# Fitting a two-helix minibinder to phosphoserine phosphatase

A loop tyrosine stands out in this site on bacterial phosphoserine phosphatase, offering a binder both an aromatic ring to lean against and a backbone to hydrogen bond with. Nearby lie further loops and a helical surface rich in hydrophobic side chains.

Target sequence: MLESWNNGAAKAALVDFVEGSAQSVPVDERVAVFDNDGTLWCEKPAYIQLDYLVRRAADQVAADPSLATDPAYAAAQSGDLAWFGNAVEKHYNGDDSDLKTMAAALLKANAAATTDEFASRVAAFFADGTHPTLDRPYRACGYAPMIELLRYTEANGFTNYIVSGGGRDFMRPVTGELYGIPPERVVGSSVGVTYGDGDIAVTDKFEFMDDGPGKPVAIWSHIGRRPILAVGNSNGDLQMLEYATAGSRPSLGVLVRHDDPDREFDYIAGAEQALEQAAHRGWTVASIRDDWRTVFAGEAMPGAR

Starting minibinder, 71 residues: ELTREQYYMLLDAMFKFAIFFMYYDANGGDDDDDDEILSFMLESADDALDDFLKYFGGDDDDRRRRRRRRR

Modelled complex:
């Protein structure tokens, strides 16, 4: 039971809430929602999905050199940060042309003829991919305390969902193995899909952003119930935490605080409003430094520190 | 020259700007200034850039000029 959690107020709040809910909340109302990037797996220095998309773009250029006429594909293959940096500066000067090119390239790199092809590419990336600074496989970048929490809530009759700004289709192939969360319980940002000849294709058309105020909308639309537990780490989780804690049932909001530069990362950028609101709203803050005895699940690569 | 960590942090900031534009473009360049998702996404991208800039090592003037231009 939560063995990677140190004894303290955060663990006590979790245990009291989960066991109290098991006594007083009907099982079909025990819904928990979890952010992914920065909550279930590490999000720094960059999203895991970003590294996947950059590698995918480079692979596409290797297979079809004519794609290098697109400057975003060329920059991804060469690692040319100057082009990427100039795109942001042009945005601040009112010129979005390079950001449009970059956005189109990312959507194109994400596209796949079938969902099986998409899932196979993602599985291969997780089989071989390594985190750039932790010297761990990406499949070992999940947080042990969070995987334990998912199992603990499930043992107490909770149904756990991911509700993430990350790509729905990117997460689905791996969340069963990593977290025990099946693909139908993954809610995320999405692109359009089309049916043809017995298969689903993943298009290059952006559809829905499951982040910030979009998260409660996605929860209702996909899950159809107000959650009683919400766990996040950033300002993008504010409305999800608020929605979970605004109902009539006992409820808990939890924020993961990234405050351990030795075992993980130390940052508050992107979480300042959420951390401030936690004090006002009575949300529980779980400090990685103070509340987690063990941070990452699984084996580090040989030679990792 | 950037460390490997700084390289990935810059890529992450650029990705968030690209996602902001994906949303903006998908909504037909919506001129509704009350779009809270759009405002959130731009703030997220700006925060990622600020996080990257803390590793520049002591050039506060550049950070102040970038923040003033945003305003």

The binder's first helix made most of the contacts, including those with the tyrosine, target Y47, while its second helix reached the region around target M209 and P213. Each variant was made from the running best and compared with it. All structures and effects described here came from computational prediction, and none was measured.

## The first helix and the target's helical surface

The replacement F17->Y added a hydroxyl to a first-helix ring that lay against target V88, H91, Y92 and L99. The resulting binder was predicted to be tighter than the starting design and became the running best. The tyrosine rested on target F84 and V88. Farther along the helix, binder Y7 left target L81 for G79 and a hydrogen bond to the backbone of A76. The new hydroxyl had no evident hydrogen-bond partner, so the benefit may have come from small adjustments in packing.

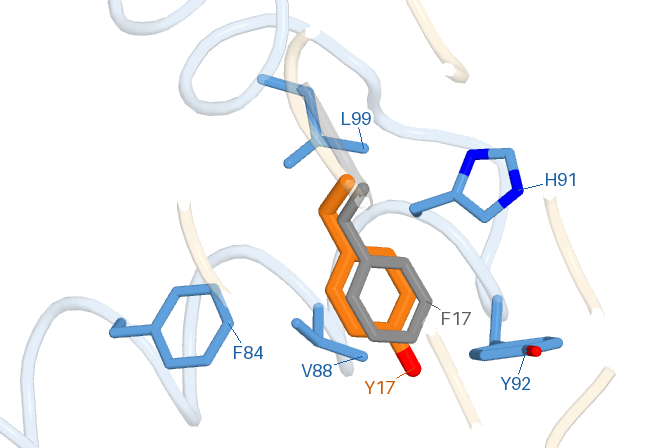
F17->Y near target F84, V88, H91, Y92 and L99, with the old side chain in gray, the new one in orange and target residues in blue. Throughout, dashed lines are the polar contacts of just the one model drawn; only those that persist from model to model count as bonds in the text.

Y7->R replaced the ring that now touched target G79 and bonded to the backbone of A76. Against the running best, this variant was expected to lose on binding, and it was set aside. The arginine found no stable partner, and binder L10 and L11 lost their respective contacts with target G79 and A76. In this setting, a flexible, charged side chain apparently could not support the local packing as tyrosine had.

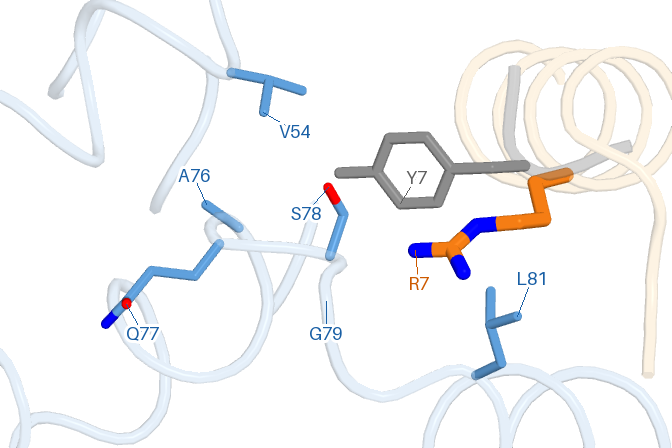
Y7->R beside target A76, Q77, S78, G79 and L81.

F21->A removed a first-helix ring that lay across target D96, L99 and K100. The computed verdict was neutral, so the running best stayed. Alanine reached only target L99, but binder Y17 picked up L99 as well, and binder D25 met target K100. These neighbors may have compensated, or the ring may have contributed little despite its size.

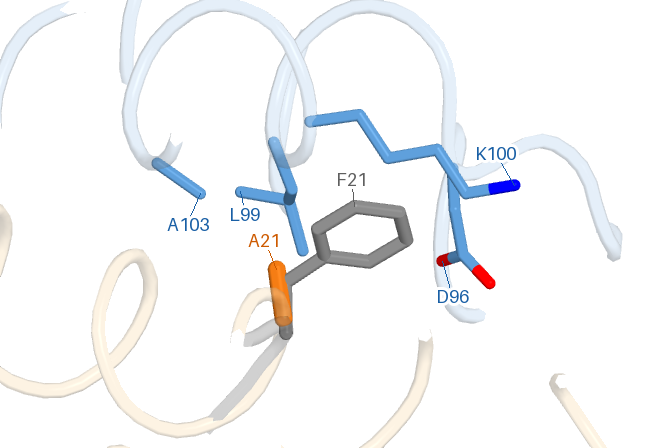
F21->A facing target D96, L99, K100 and A103.

## The methionine loop and the flanks of the site

On the second helix, M41->L changed a side chain that touched target M209. With the running best as reference, predicted binding came out better, and L41 was carried forward alongside Y17. Leucine kept the same partner, and binder I19 also came into contact with target M209. Being branched and less flexible than methionine, leucine may have given that loop residue a firmer hydrophobic seat.

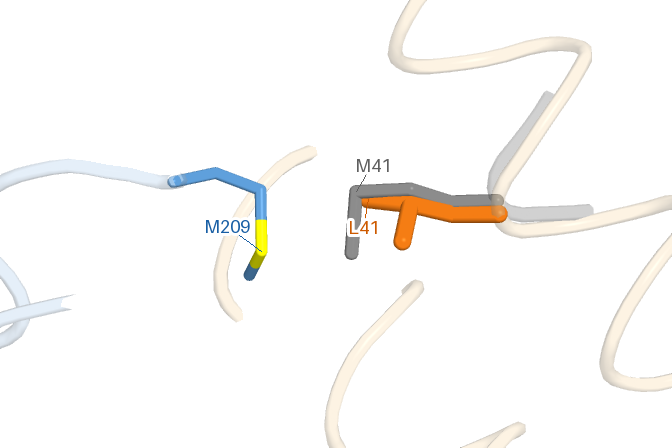
M41->L next to target M209.

F21->W enlarged the ring resting on target D96, L99 and K100. In this binder, the replacement did not appreciably alter modelled binding and was not kept. Tryptophan retained those contacts and extended to target A103. Together with the alanine result, this suggested that side-chain size mattered little here.

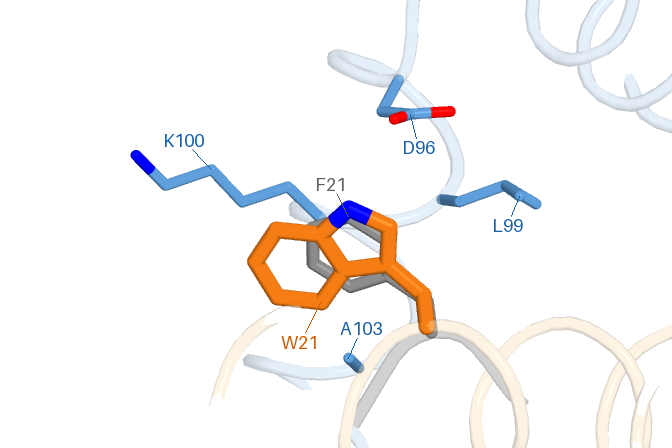
F21->W alongside target D96, L99, K100 and A103.

M14->V + E36->L altered both helices, where binder M14 had touched target F84 and M102, and binder E36 had touched target P213. Predicted binding of the target remained comparable, and neither replacement was retained. Each new side chain kept its predecessor's partners, although binder A13 and Y17 lost touch with target F84. The pair seemed to cover much the same surface as before, though opposing effects could have cancelled.

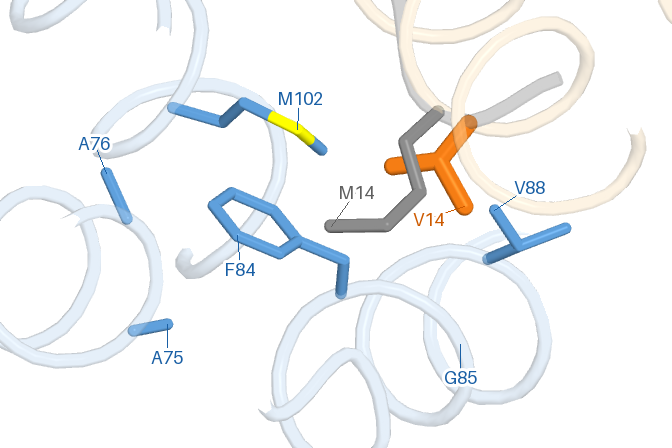
M14->V among target F84, G85, V88 and M102.

## The rim of the interface

D47->S removed a negative charge from the binder's second helix, at a position that only grazed target A269 and G270. The variant was predicted to be on par with the running best, which stayed in place. Serine skimmed the same residues just as lightly, so the position was probably too peripheral for this exchange to matter.

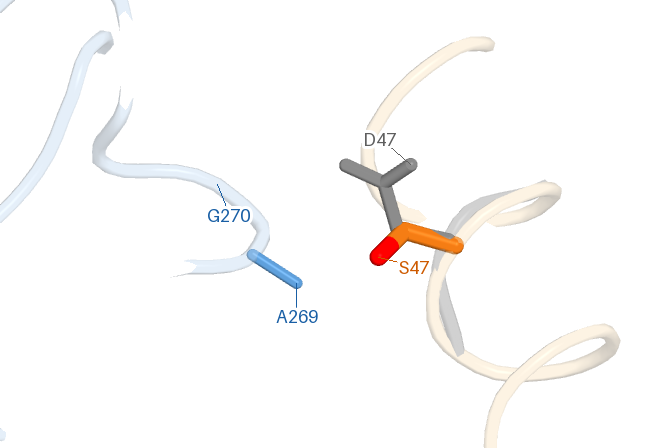
Binder D47->S near target A269 and G270.

F20->N put a small polar amide in place of a first-helix ring that leaned on target H91. Against the running best, it was expected to tie on binding and was not adopted. Asparagine made only a glancing contact with the histidine, suggesting that the meeting of the two rings had supplied little.

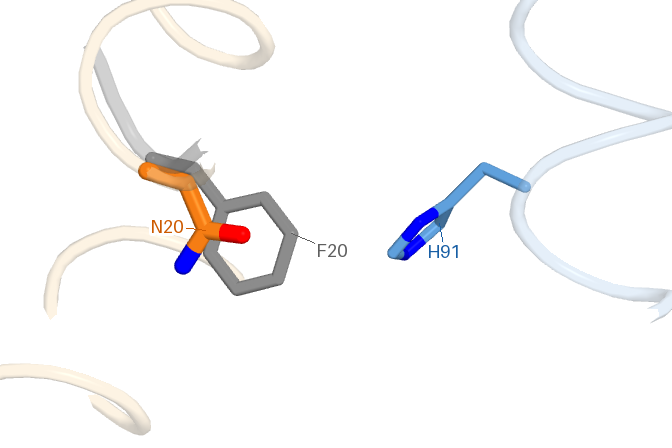
F20->N beside target H91.

F21->R introduced a positive charge where phenylalanine met target D96, L99 and K100. The prediction returned a neutral verdict, and phenylalanine stayed. Arginine preserved those contacts, reached target A103 and formed a salt bridge with D96, but it also sat close to the positive K100. Attraction and repulsion may have offset each other at a position already tolerant of alanine and tryptophan.

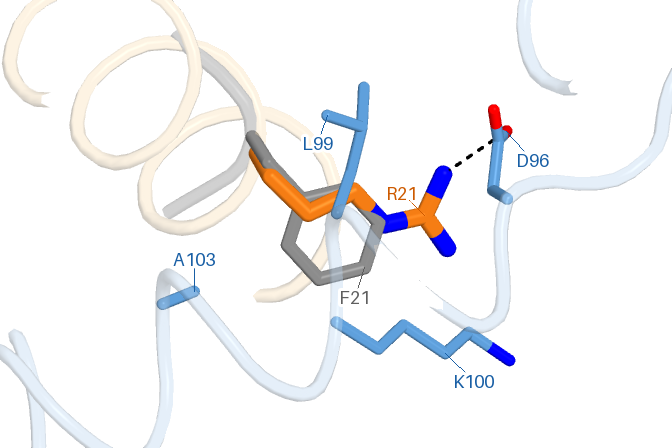
F21->R with target D96, L99, K100 and A103.

Near the end of the second helix, R70->F replaced an arginine that had no lasting contact with the target. Compared with the running best, computed binding was equivalent, and the replacement was dropped. The new ring reached target Y92, as did binder R66, while binder R67 lost its contact there. This looked more like a reshuffling around the tyrosine than an added anchor.

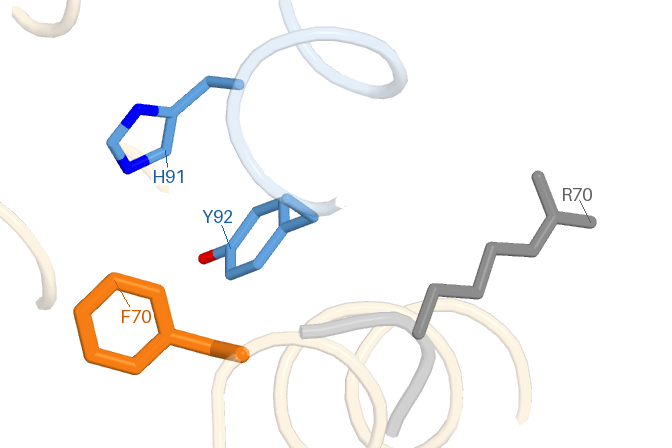
R70->F near target H91 and Y92, with the old binder superimposed on the new pose.

## Along the first helix, from loop to loop

M9->L + F21->H changed a methionine that just brushed target P45 and the ring that covered target D96, L99 and K100. In this binder, the pair reduced predicted binding and was discarded. Leucine settled against target P45, while histidine kept D96 and K100 but lost L99. Binder D12 also lost its hydrogen bond to the backbone of target Y47, and binder A13 and Y17 parted from target F84. The earlier tolerance at position 21 cast some suspicion on the leucine, but histidine was also the only residue tried there that gave up target L99. Neither could be blamed alone.

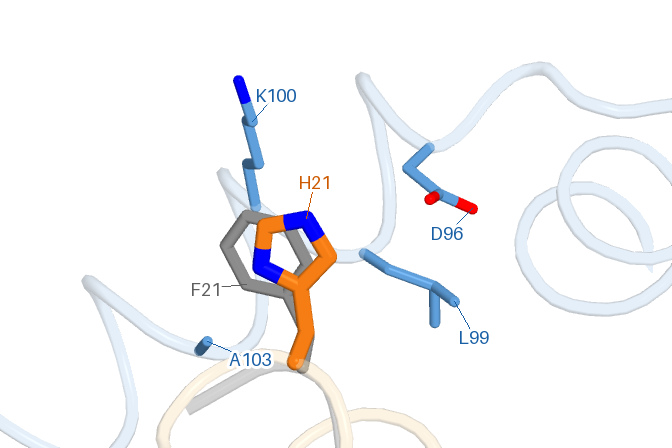
F21->H opposite target D96, L99, K100 and A103.

In D12->N + M14->Y, the old aspartate had touched target A46 and bonded to the backbone of Y47, while the methionine had contacted target F84 and M102. Modelled binding of the target improved, and both replacements joined the running best. Asparagine kept the aspartate's interactions and added packing against target Y47 and L50. Tyrosine gave up target M102 and spread across L81, F84, G85 and V88.

A neutral amide is generally easier to bury than a carboxylate, and a flat ring can lie close to a helix where glycine leaves room. Either effect could have helped, but no variant separated them.

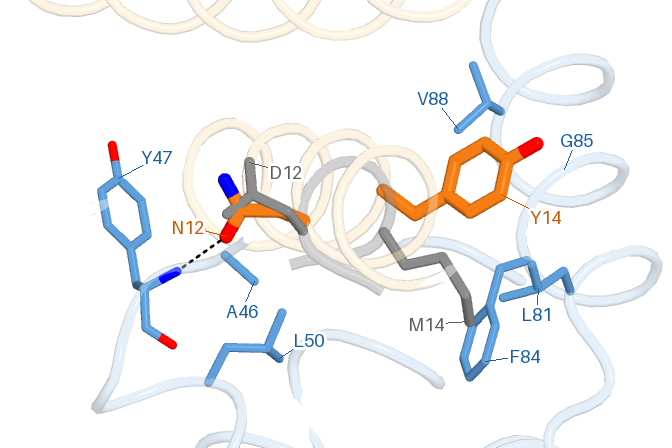
D12->N + M14->Y with target A46, Y47, L50, L81, F84, G85 and V88.

Y7->R + D25->E changed a tyrosine now resting on target L81 and an aspartate with no regular partner. The binder was predicted to be about as tight as the running best, and the pair was not kept. Arginine lay against target L81 and hydrogen bonded to the backbone of G79, while glutamate formed a salt bridge with target K100. Unlike in the earlier Y7->R variant, the arginine had found partners, which may explain why it was tolerated. Compensation by the glutamate was also possible.

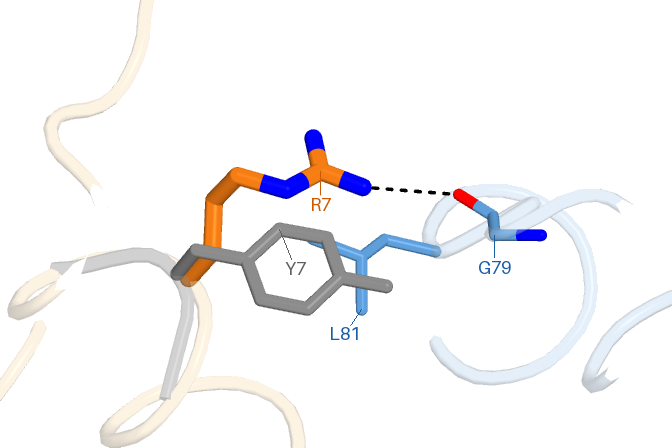
Y7->R beside target G79 and L81.

M9->Y placed a bulky ring where methionine now sat against target P45. Against the running best, the variant was expected to lose on binding, so methionine stayed. Tyrosine made no persistent contact, and the binder shifted: its R4 lost both packing and a backbone hydrogen bond with target P132, and its E5 left target P45. The ring may have fitted poorly beside the proline. A preference for methionine's flexibility would also be consistent with the variant containing M9->L.

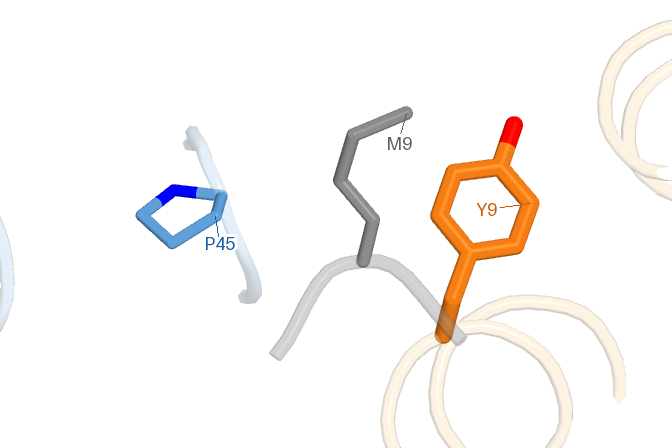
M9->Y near target P45.

Y23->H shrank a ring that spanned target F206 and M209. The computed verdict was a loss, and tyrosine was retained. Histidine touched only target F206, and the binder again shifted, with its R4 leaving target P132 and its E5 leaving target P45. The smaller, more polar ring probably could not bridge the hydrophobic loop residues, and the disturbance appeared to reach the other end of the helix.

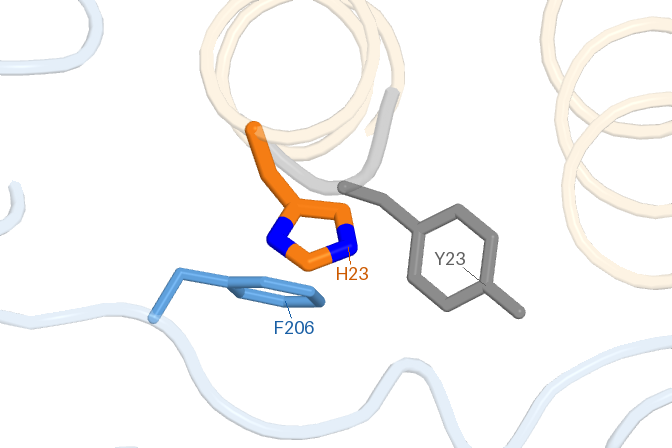
Y23->H beside target F206, with the old binder superimposed on the new pose.

D25->E + D62->R replaced an aspartate on each helix, neither of which consistently reached the target. Relative to the running best, predicted binding was equivalent, and neither replacement was adopted. Glutamate again formed a salt bridge with target K100, while the arginine remained unengaged. Salt bridges at an interface edge often yield little because water already stabilizes both charges, which may have been the case here.

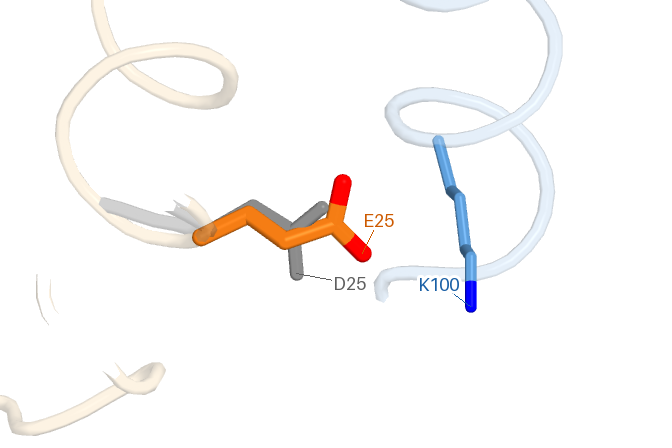
D25->E next to target K100.

## The interface as a whole

The overall best design carried D12->N + M14->Y + F17->Y + M41->L. Its predicted binding was far better than that of the starting design, and its interface was modelled with confidence.

Final sequence: ELTREQYYMLLNAYFKYAIFFMYYDANGGDDDDDDEILSFLLESADDALDDFLKYFGGDDDDRRRRRRRRR

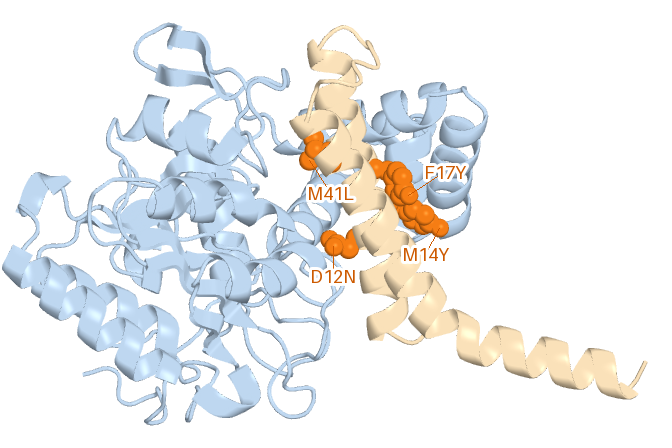
The whole final complex, with the target in pale blue, the binder in pale orange and side chains that differ from the start as orange spheres.

The predictions favored a largely hydrophobic helix face, with binder Y17 beside target V88 and Y92. They also favored, as a pair, a neutral amide at binder position 12 bonding to the backbone of target Y47 and a tyrosine at position 14 lying over target F84 and G85. Around target M209, they preferred leucine to methionine at binder position 41, and tyrosine to histidine at position 23. Binder Y8, F15, M22 and F40 also made broad contacts, and binder R4 bonded to the backbone of target P132, although none of these was varied.

The changes to avoid were a bulky ring in place of binder M9, a smaller polar ring at position 23, and arginine at position 7 where it found no partner. Most changes at binder positions 20, 21, 25, 47 and 70 left predicted binding about the same, even when they added a salt bridge. For this target, the predictions favored close hydrophobic packing and preserved backbone hydrogen bonds over extra charge pairs at the rim.